The target is a protein from the Bacillaceae that contains an intracellular proteinase inhibitor BsuPI domain, and the sequence used here may be just one domain of it. The site of interest lies across its beta strands and the neighboring loops.

The target sequence is: MGLEAKLTYSESGPDSVMLHFVVENNSDASEMVTFRSGQRYDYILYRDGVRIEQFSEGKMFTMIYEEIMVEPGQELSFDIPLKDLQPGRHKVIVWLADSAWPGVRDRLEFDI

The binder is a helical minibinder of 81 residues, which starts as: DDFFAEFVRKLRAKGLRKESIVDVLMQVYYENRLTEEQLRELFPEVRGFVLANLDMSEAEVARMLREYLDFFMELAREDAQ

Structure prediction before any mutation:
Amino acid sequence: MGLEAKLTYSESGPDSVMLHFVVENNSDASEMVTFRSGQRYDYILYRDGVRIEQFSEGKMFTMIYEEIMVEPGQELSFDIPLKDLQPGRHKVIVWLADSAWPGVRDRLEFDI
Amino acid sequence: DDFFAEFVRKLRAKGLRKESIVDVLMQVYYENRLTEEQLRELFPEVRGFVLANLDMSEAEVARMLREYLDFFMELAREDAQ
């Protein structure tokens, strides 16, 4: 239960949004996040029930190892731009790129 | 479609490391667009293999696989509409 995700968004243009993916340590113990590459998060985007893209698909990430200690009450924050969106009901699922934390994910829906 | 055999082959190629289990499951799920039914069929076999071949406790395996099954079921439902 230590790390929890919260996903929100803001409009950044008529066909674009900025996702705000926040990972907070809501426990009373320090929690470790381990990134085994340059990838910090991933997402899958749907429009009107059709899968549009996955963030990591076709990308290469540097093999940089990093450990981050998240103290009680601290957050990791990621701003994720979604641009050139077509009209429709969008759903997005975002998760942290640390396989030790499968529950650190969230989802939201928005219209364009 | 023997997705378990694919999982075993890929995990062995990564050295049977517990840190690779999830990455291999994501790869198998993504490459095959597994349905909820296929996930329910796959995960018990994965559990049995992991317990038999990796140095992990039953509690550790159960927690790991339960959390990932929940995640993959969510993805599969979104893909199926």

On the target's strands, the site includes Ile44, Tyr46, Arg51, Gln54, Lys91, Ile93, Trp95, Arg105 and Arg107, while the loops add Arg36, Gly49, Ser99 and Pro102. Nothing here is measured: all structures and outcomes are computed predictions. Each variant makes one change to the best design so far. At first that is the starting design, which has no reliably predicted position on the target.

With Tyr68Phe in its fourth helix, the binder is predicted to bind worse than the starting design. The change keeps the aromatic ring and removes the hydroxyl, and with it the side chain's ability to form hydrogen bonds. Neither design can be placed on the target with confidence, so there are no contacts to explain the difference. Tyr68 stays.

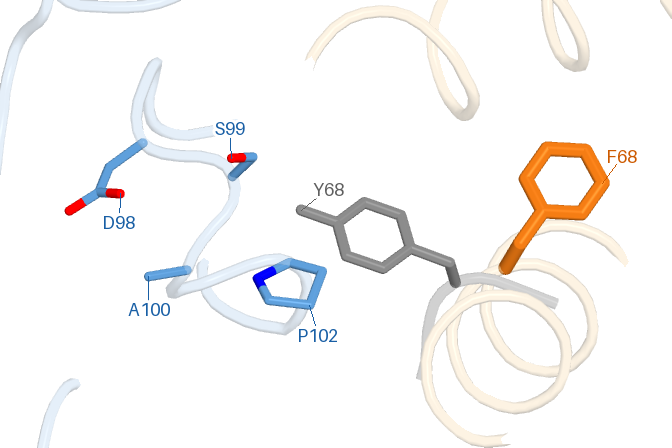
Tyr68Phe, with the old side chain in gray, the new one in orange, and the target's Asp98, Ser99, Ala100 and Pro102 in blue. In every panel, a dashed line is a polar contact in that particular model; the text goes by what most predictions agree on, which may be fewer bonds.

For Glu78Leu, further along the same helix, the predicted verdict is improved binding. The binder now takes up a defined position, with Leu78 resting against the target's Tyr46 and Ile93. An aromatic ring and a branched hydrocarbon make natural neighbors for leucine, whereas glutamate would probably pay a price for shedding water to sit there. This variant becomes the best design so far.

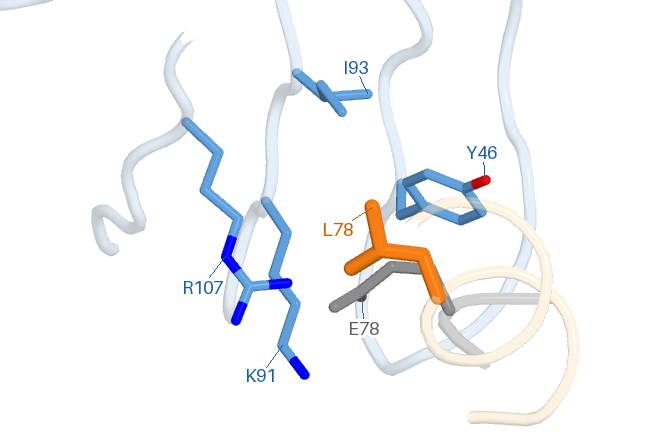
Glu78Leu beside the target's Tyr46, Lys91, Ile93 and Arg107.

Carrying Glu74Tyr, the modelled complex appears far less stable than the best design so far. Glu74, also in the fourth helix, forms salt bridges with the target's Arg105 and Arg107 and lies against Ile93 and Arg107. With tyrosine there, the binder no longer settles into a clear position. Losing the negative charge is a likely cause, and the bulky ring may add to the trouble.

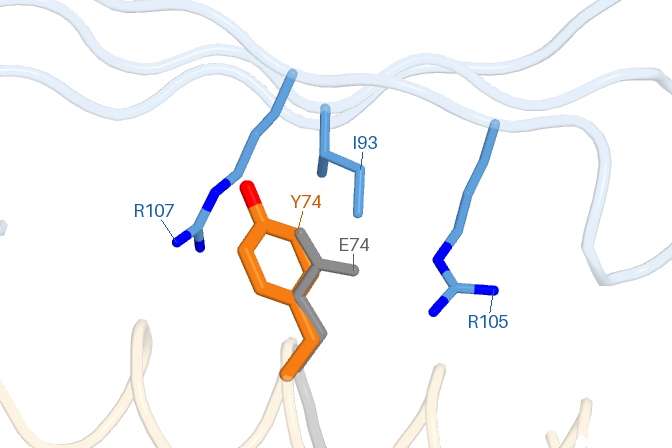
Glu74Tyr, laid onto the earlier design's pose, with the target's Ile93, Arg105 and Arg107.

After Asp79Trp, the binder is expected to hold the target far more loosely than the best design so far does. Asp79 sits near the end of the fourth helix, where it touches the target's Tyr46 and forms a hydrogen bond with it. Tryptophan is much larger and cannot accept a hydrogen bond as a carboxylate does, which may be why this variant has no dependable placement. Asp79 is kept.

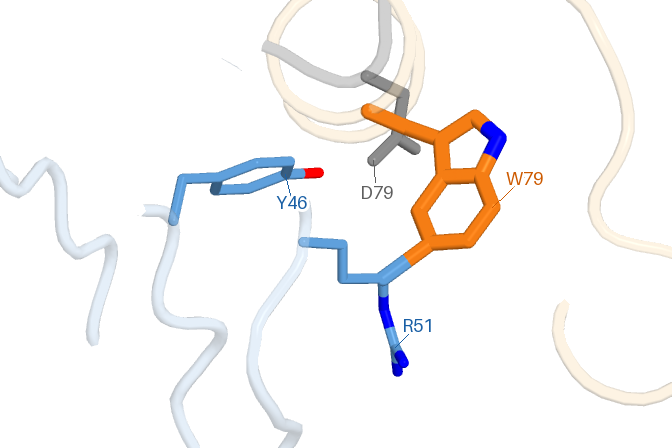
Asp79Trp next to the target's Tyr46 and Arg51.

With Leu75Pro, the predicted interaction is severely undermined. Leu75 makes a nonpolar contact with the target's Ile93, and once it is replaced, the whole binding arrangement becomes uncertain. Proline lacks the backbone amide hydrogen that a helix relies on and tends to introduce a kink. It may therefore displace neighbors in the fourth helix as well as removing the leucine contact.

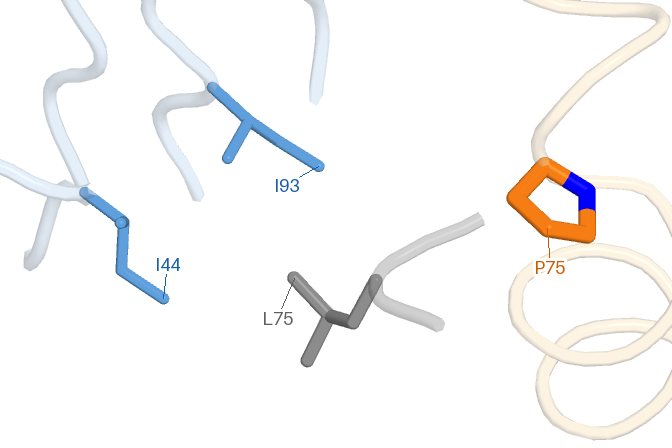
Leu75Pro, overlaid on the earlier design's pose, with the target's Ile44 and Ile93.

Glu67Phe is estimated to diminish binding. Glu67 lies earlier in the fourth helix, against the target's loop residue Pro102. Phenylalanine keeps that contact and reaches Gly103 too, while the binder's Leu75 picks up the target's Ile44. These added contacts do not explain the decline, but they show that touching more of the target need not make a better design.

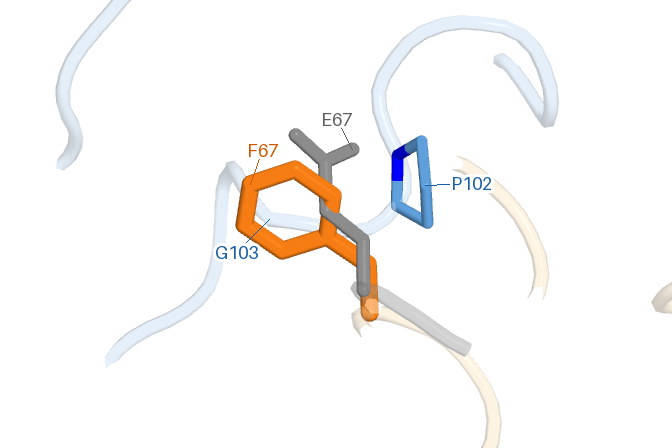
Glu67Phe beside the target's Pro102 and Gly103.

With Glu74Ile in place, the binder is predicted to bind worse. Isoleucine still touches the target's Arg107, but the salt bridges are gone, as is the contact with Ile93. The surrounding interface shifts as well: the binder's Leu75 and Leu78 both leave Ile93, Phe71 moves onto it, Leu75 meets the target's Ile44, and Glu67 gains a backbone hydrogen bond to the target's Arg105. The new contacts apparently cannot make up for the lost charge pairing and packing.

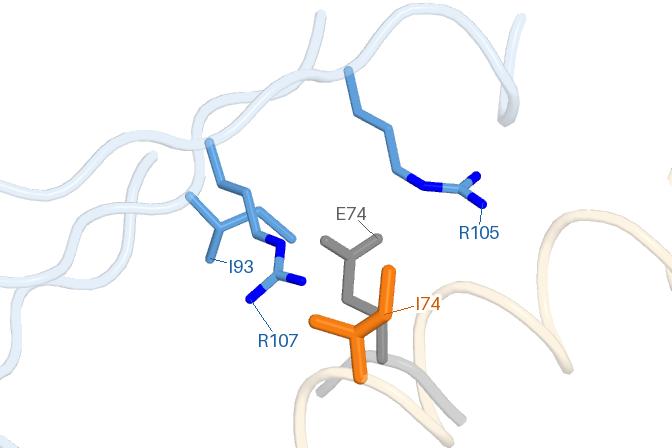
Glu74Ile with the target's Ile93, Arg105 and Arg107.

For Tyr30Asn, in the binder's second helix, the computed verdict is greatly improved binding. Tyrosine only grazes the target's Ile44, Arg51 and Gln54, whereas the smaller asparagine forms hydrogen bonds with Arg51 and Gln54. Elsewhere, the binder's Asp79 gains a salt bridge to Arg51, and its Leu75 and Gln81 meet the target's Ile44 and Gly49, respectively. A reasonable reading is that a compact amide suits this polar patch and lets nearby residues seat better. Asn30 is carried forward alongside Leu78.

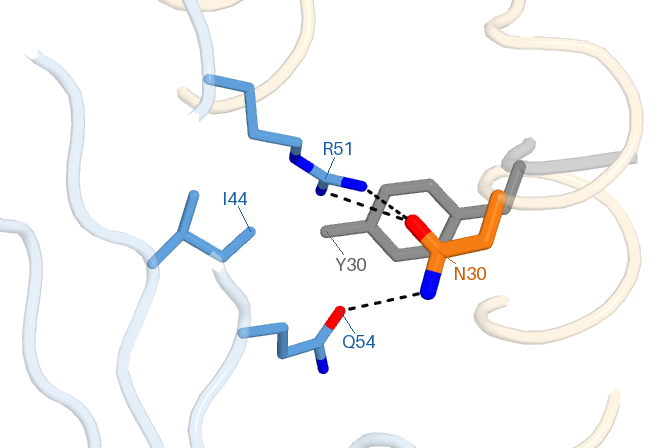
Tyr30Asn beside the target's Ile44, Arg51 and Gln54.

Carrying Ala62Asp, the modelled complex appears about as stable as the best design so far. This position comes early in the fourth helix, and neither side chain makes lasting contact with the target. The added negative charge seems to have no partner across the interface, and the design keeps alanine.

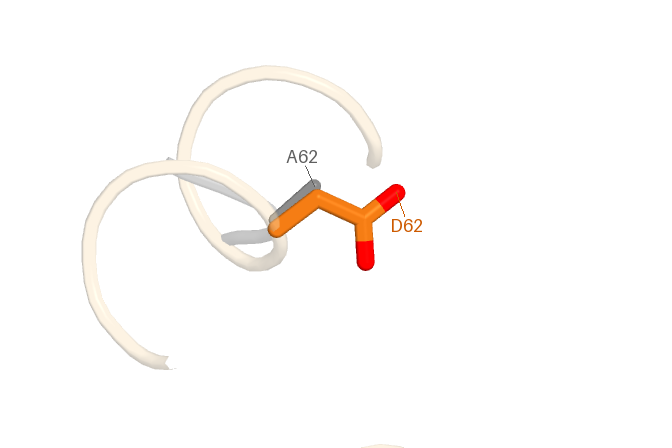
Ala62Asp, with no target residue near enough to be drawn.

After Asp79Phe, the binder's predicted hold on the target is far looser. By now Asp79 has a salt bridge to the target's Arg51 in addition to its packing and hydrogen bond with Tyr46. Phenylalanine can supply neither polar interaction, and the variant has no trustworthy position on the target. This echoes the tryptophan result, although with both replacements being large rings, the cost of added bulk cannot be separated from that of lost charge.

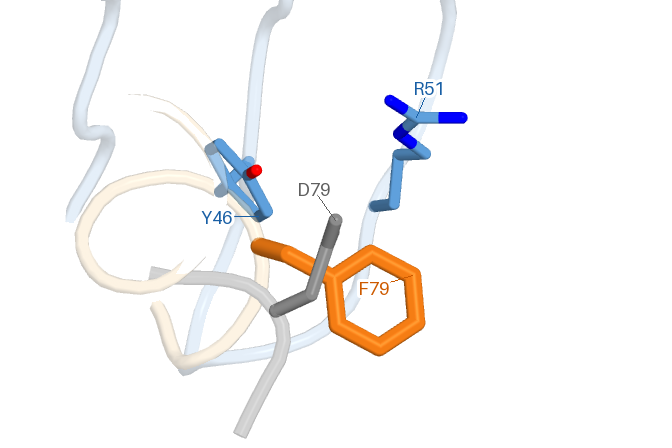
Asp79Phe, laid onto the earlier design's pose, with the target's Tyr46 and Arg51.

With Val22Phe, in the second helix, the predicted interaction is reinforced. Both side chains lie against the target's loop residue Ser99, and the only other difference is that the binder's Gln81 loses touch with the target's Gly49. The broader ring may cover the loop surface more fully, though the contacts alone do not account for the gain. Phe22 joins Asn30 and Leu78 in the best design so far.

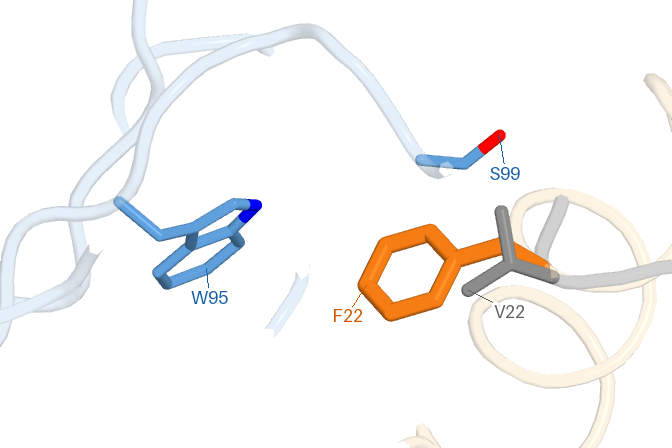
Val22Phe near the target's Trp95 and Ser99.

Leu78Phe is estimated to weaken binding. The ring keeps leucine's contacts with the target's Tyr46 and Ile93 and extends to Lys91, Val92 and Arg107. Since leucine fares better than both glutamate and phenylalanine, this spot seems to prefer a nonpolar side chain of moderate size. The rigid ring may fit awkwardly despite its wider reach, and Leu78 stays.

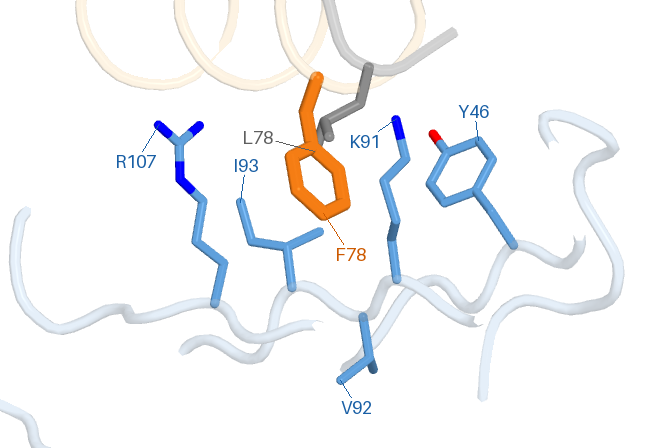
Leu78Phe among the target's Tyr46, Lys91, Val92, Ile93 and Arg107.

With Lys18Pro in place, the binder is expected to bind about as well as before. Neither residue at this second-helix position has a persistent contact with the target. The contrast with Leu75Pro probably comes down to location, since proline is easier to accommodate near the start of a helix and away from the binding surface. The change is not carried forward.

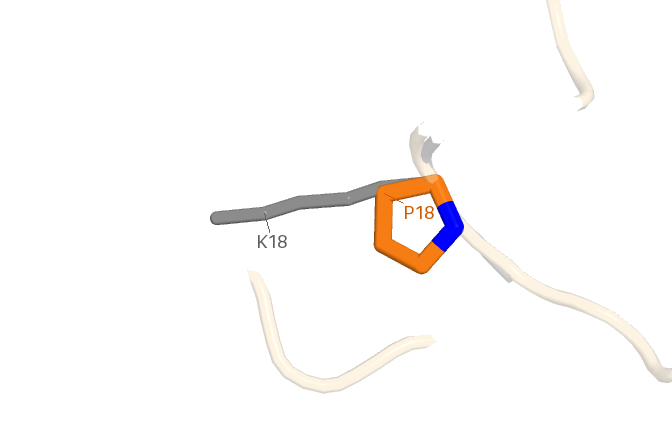
Lys18Pro, with no target residue close enough to show.

For Glu74Arg, the predicted verdict is worse binding. In the best design so far, glutamate rests on the target's Ile93 and pairs with Arg105 and Arg107. Arginine gives up those contacts and puts a positive charge close to Arg105. The binder's Asp70 forms a new salt bridge to Arg105, but apparently does not compensate. Aromatic, aliphatic and basic replacements have all fallen short here, which points to the negative charge as the feature that matters.

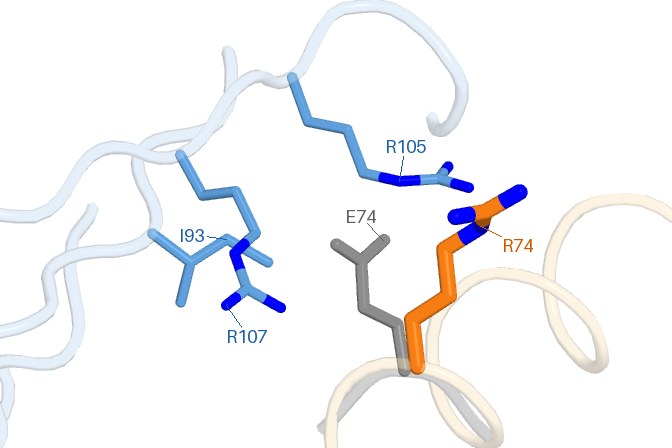
Glu74Arg with the target's Ile93, Arg105 and Arg107.

Carrying Asp70Tyr, the computed complex looks about as stable as the best design so far. Asp70 sits one helical turn before Glu74 and only brushes the target's Arg105, and tyrosine does the same. With Glu74 already pairing with that arginine, the charge at position 70 seems to contribute little. Asp70 remains.

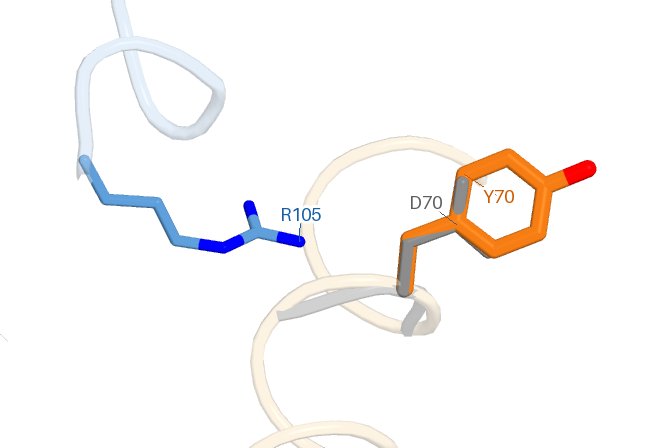
Asp70Tyr near the target's Arg105.

After Asp70Ala, the binder is predicted to hold on about as tightly as the best design so far does. Alanine also makes only glancing contact with the target's Arg105. An acid, a large ring and a methyl group all fare alike, suggesting a tolerant position on the rim of the interface. The design is left as it is.

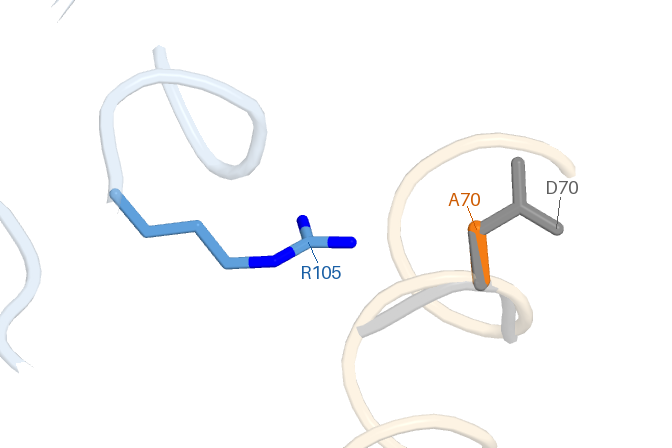
Asp70Ala near the target's Arg105.

With Glu45Arg, the predicted interaction is essentially undisturbed. This charge reversal is in the third helix, where neither side chain consistently reaches the target. The binder's Gln81 regains its contact with the target's Gly49, without evident benefit, and Glu45 is kept. The same swap is costly at position 74, so the effect of a charge seems to depend on what it faces.

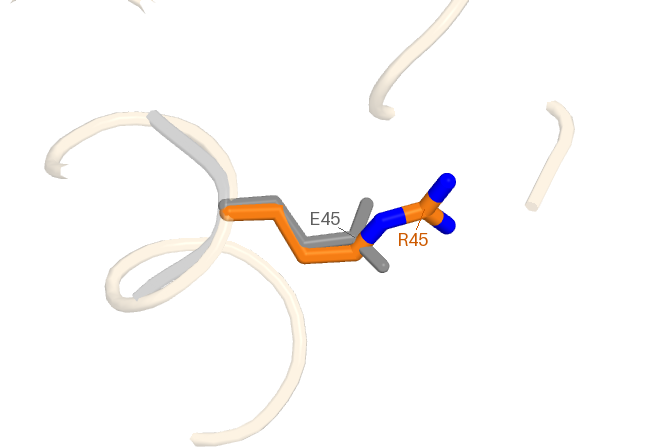
Glu45Arg, with no target residue near enough to appear.

The best design overall combines Val22Phe, Tyr30Asn and Glu78Leu. It is predicted to bind far better than the starting design, and its interface is modelled with confidence.

Its sequence is: DDFFAEFVRKLRAKGLRKESIFDVLMQVYNENRLTEEQLRELFPEVRGFVLANLDMSEAEVARMLREYLDFFMELARLDAQ

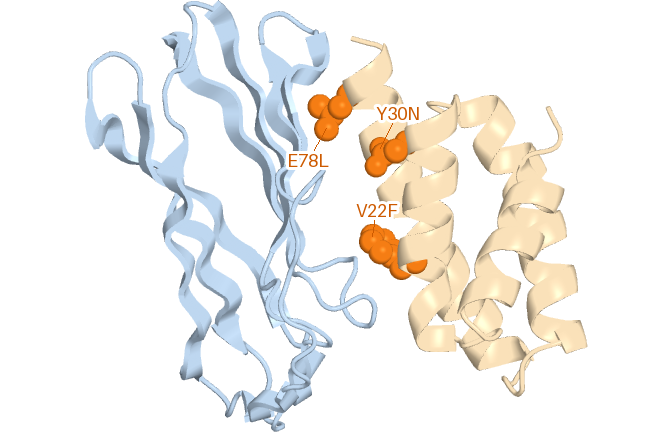
The whole final complex, with the target in pale blue, the binder in pale orange, and the side chains that differ from the start as orange spheres.

Against this target, the predictions favor a nonpolar center with well-matched polar residues around it, supplied mainly by the binder's second and fourth helices. In the center, Leu75 covers the target's Ile44 and Ile93, while position 78 does best with a medium-sized nonpolar side chain against Tyr46 and Ile93. The binder's Met26 and Phe71 lie on the target's Trp95, though no variant tests them. At the target's Ser99 and Pro102 loop, phenylalanine is preferred to valine at binder position 22, glutamate to phenylalanine at 67, and tyrosine to phenylalanine at 68. In the final complex, Tyr68 forms a hydrogen bond with the backbone of Ser99, which may explain the value of its hydroxyl.

Among the polar positions, the predictions favor glutamate at 74 to pair with the target's Arg105 and Arg107, aspartate at 79 for Tyr46 and Arg51, and a small hydrogen-bonding side chain such as asparagine at 30 for Arg51 and Gln54. The binder's Glu19 also touches the target's Arg36, and its Arg33 sits against the like-charged Arg51, but neither is tested. The predictions argue against removing the acid at 74, placing large rings at 78 or 79, and putting proline in the binding stretch of the fourth helix. They are largely indifferent to the changes tried at 18, 45, 62 and 70, where the binder has little or no contact with the target.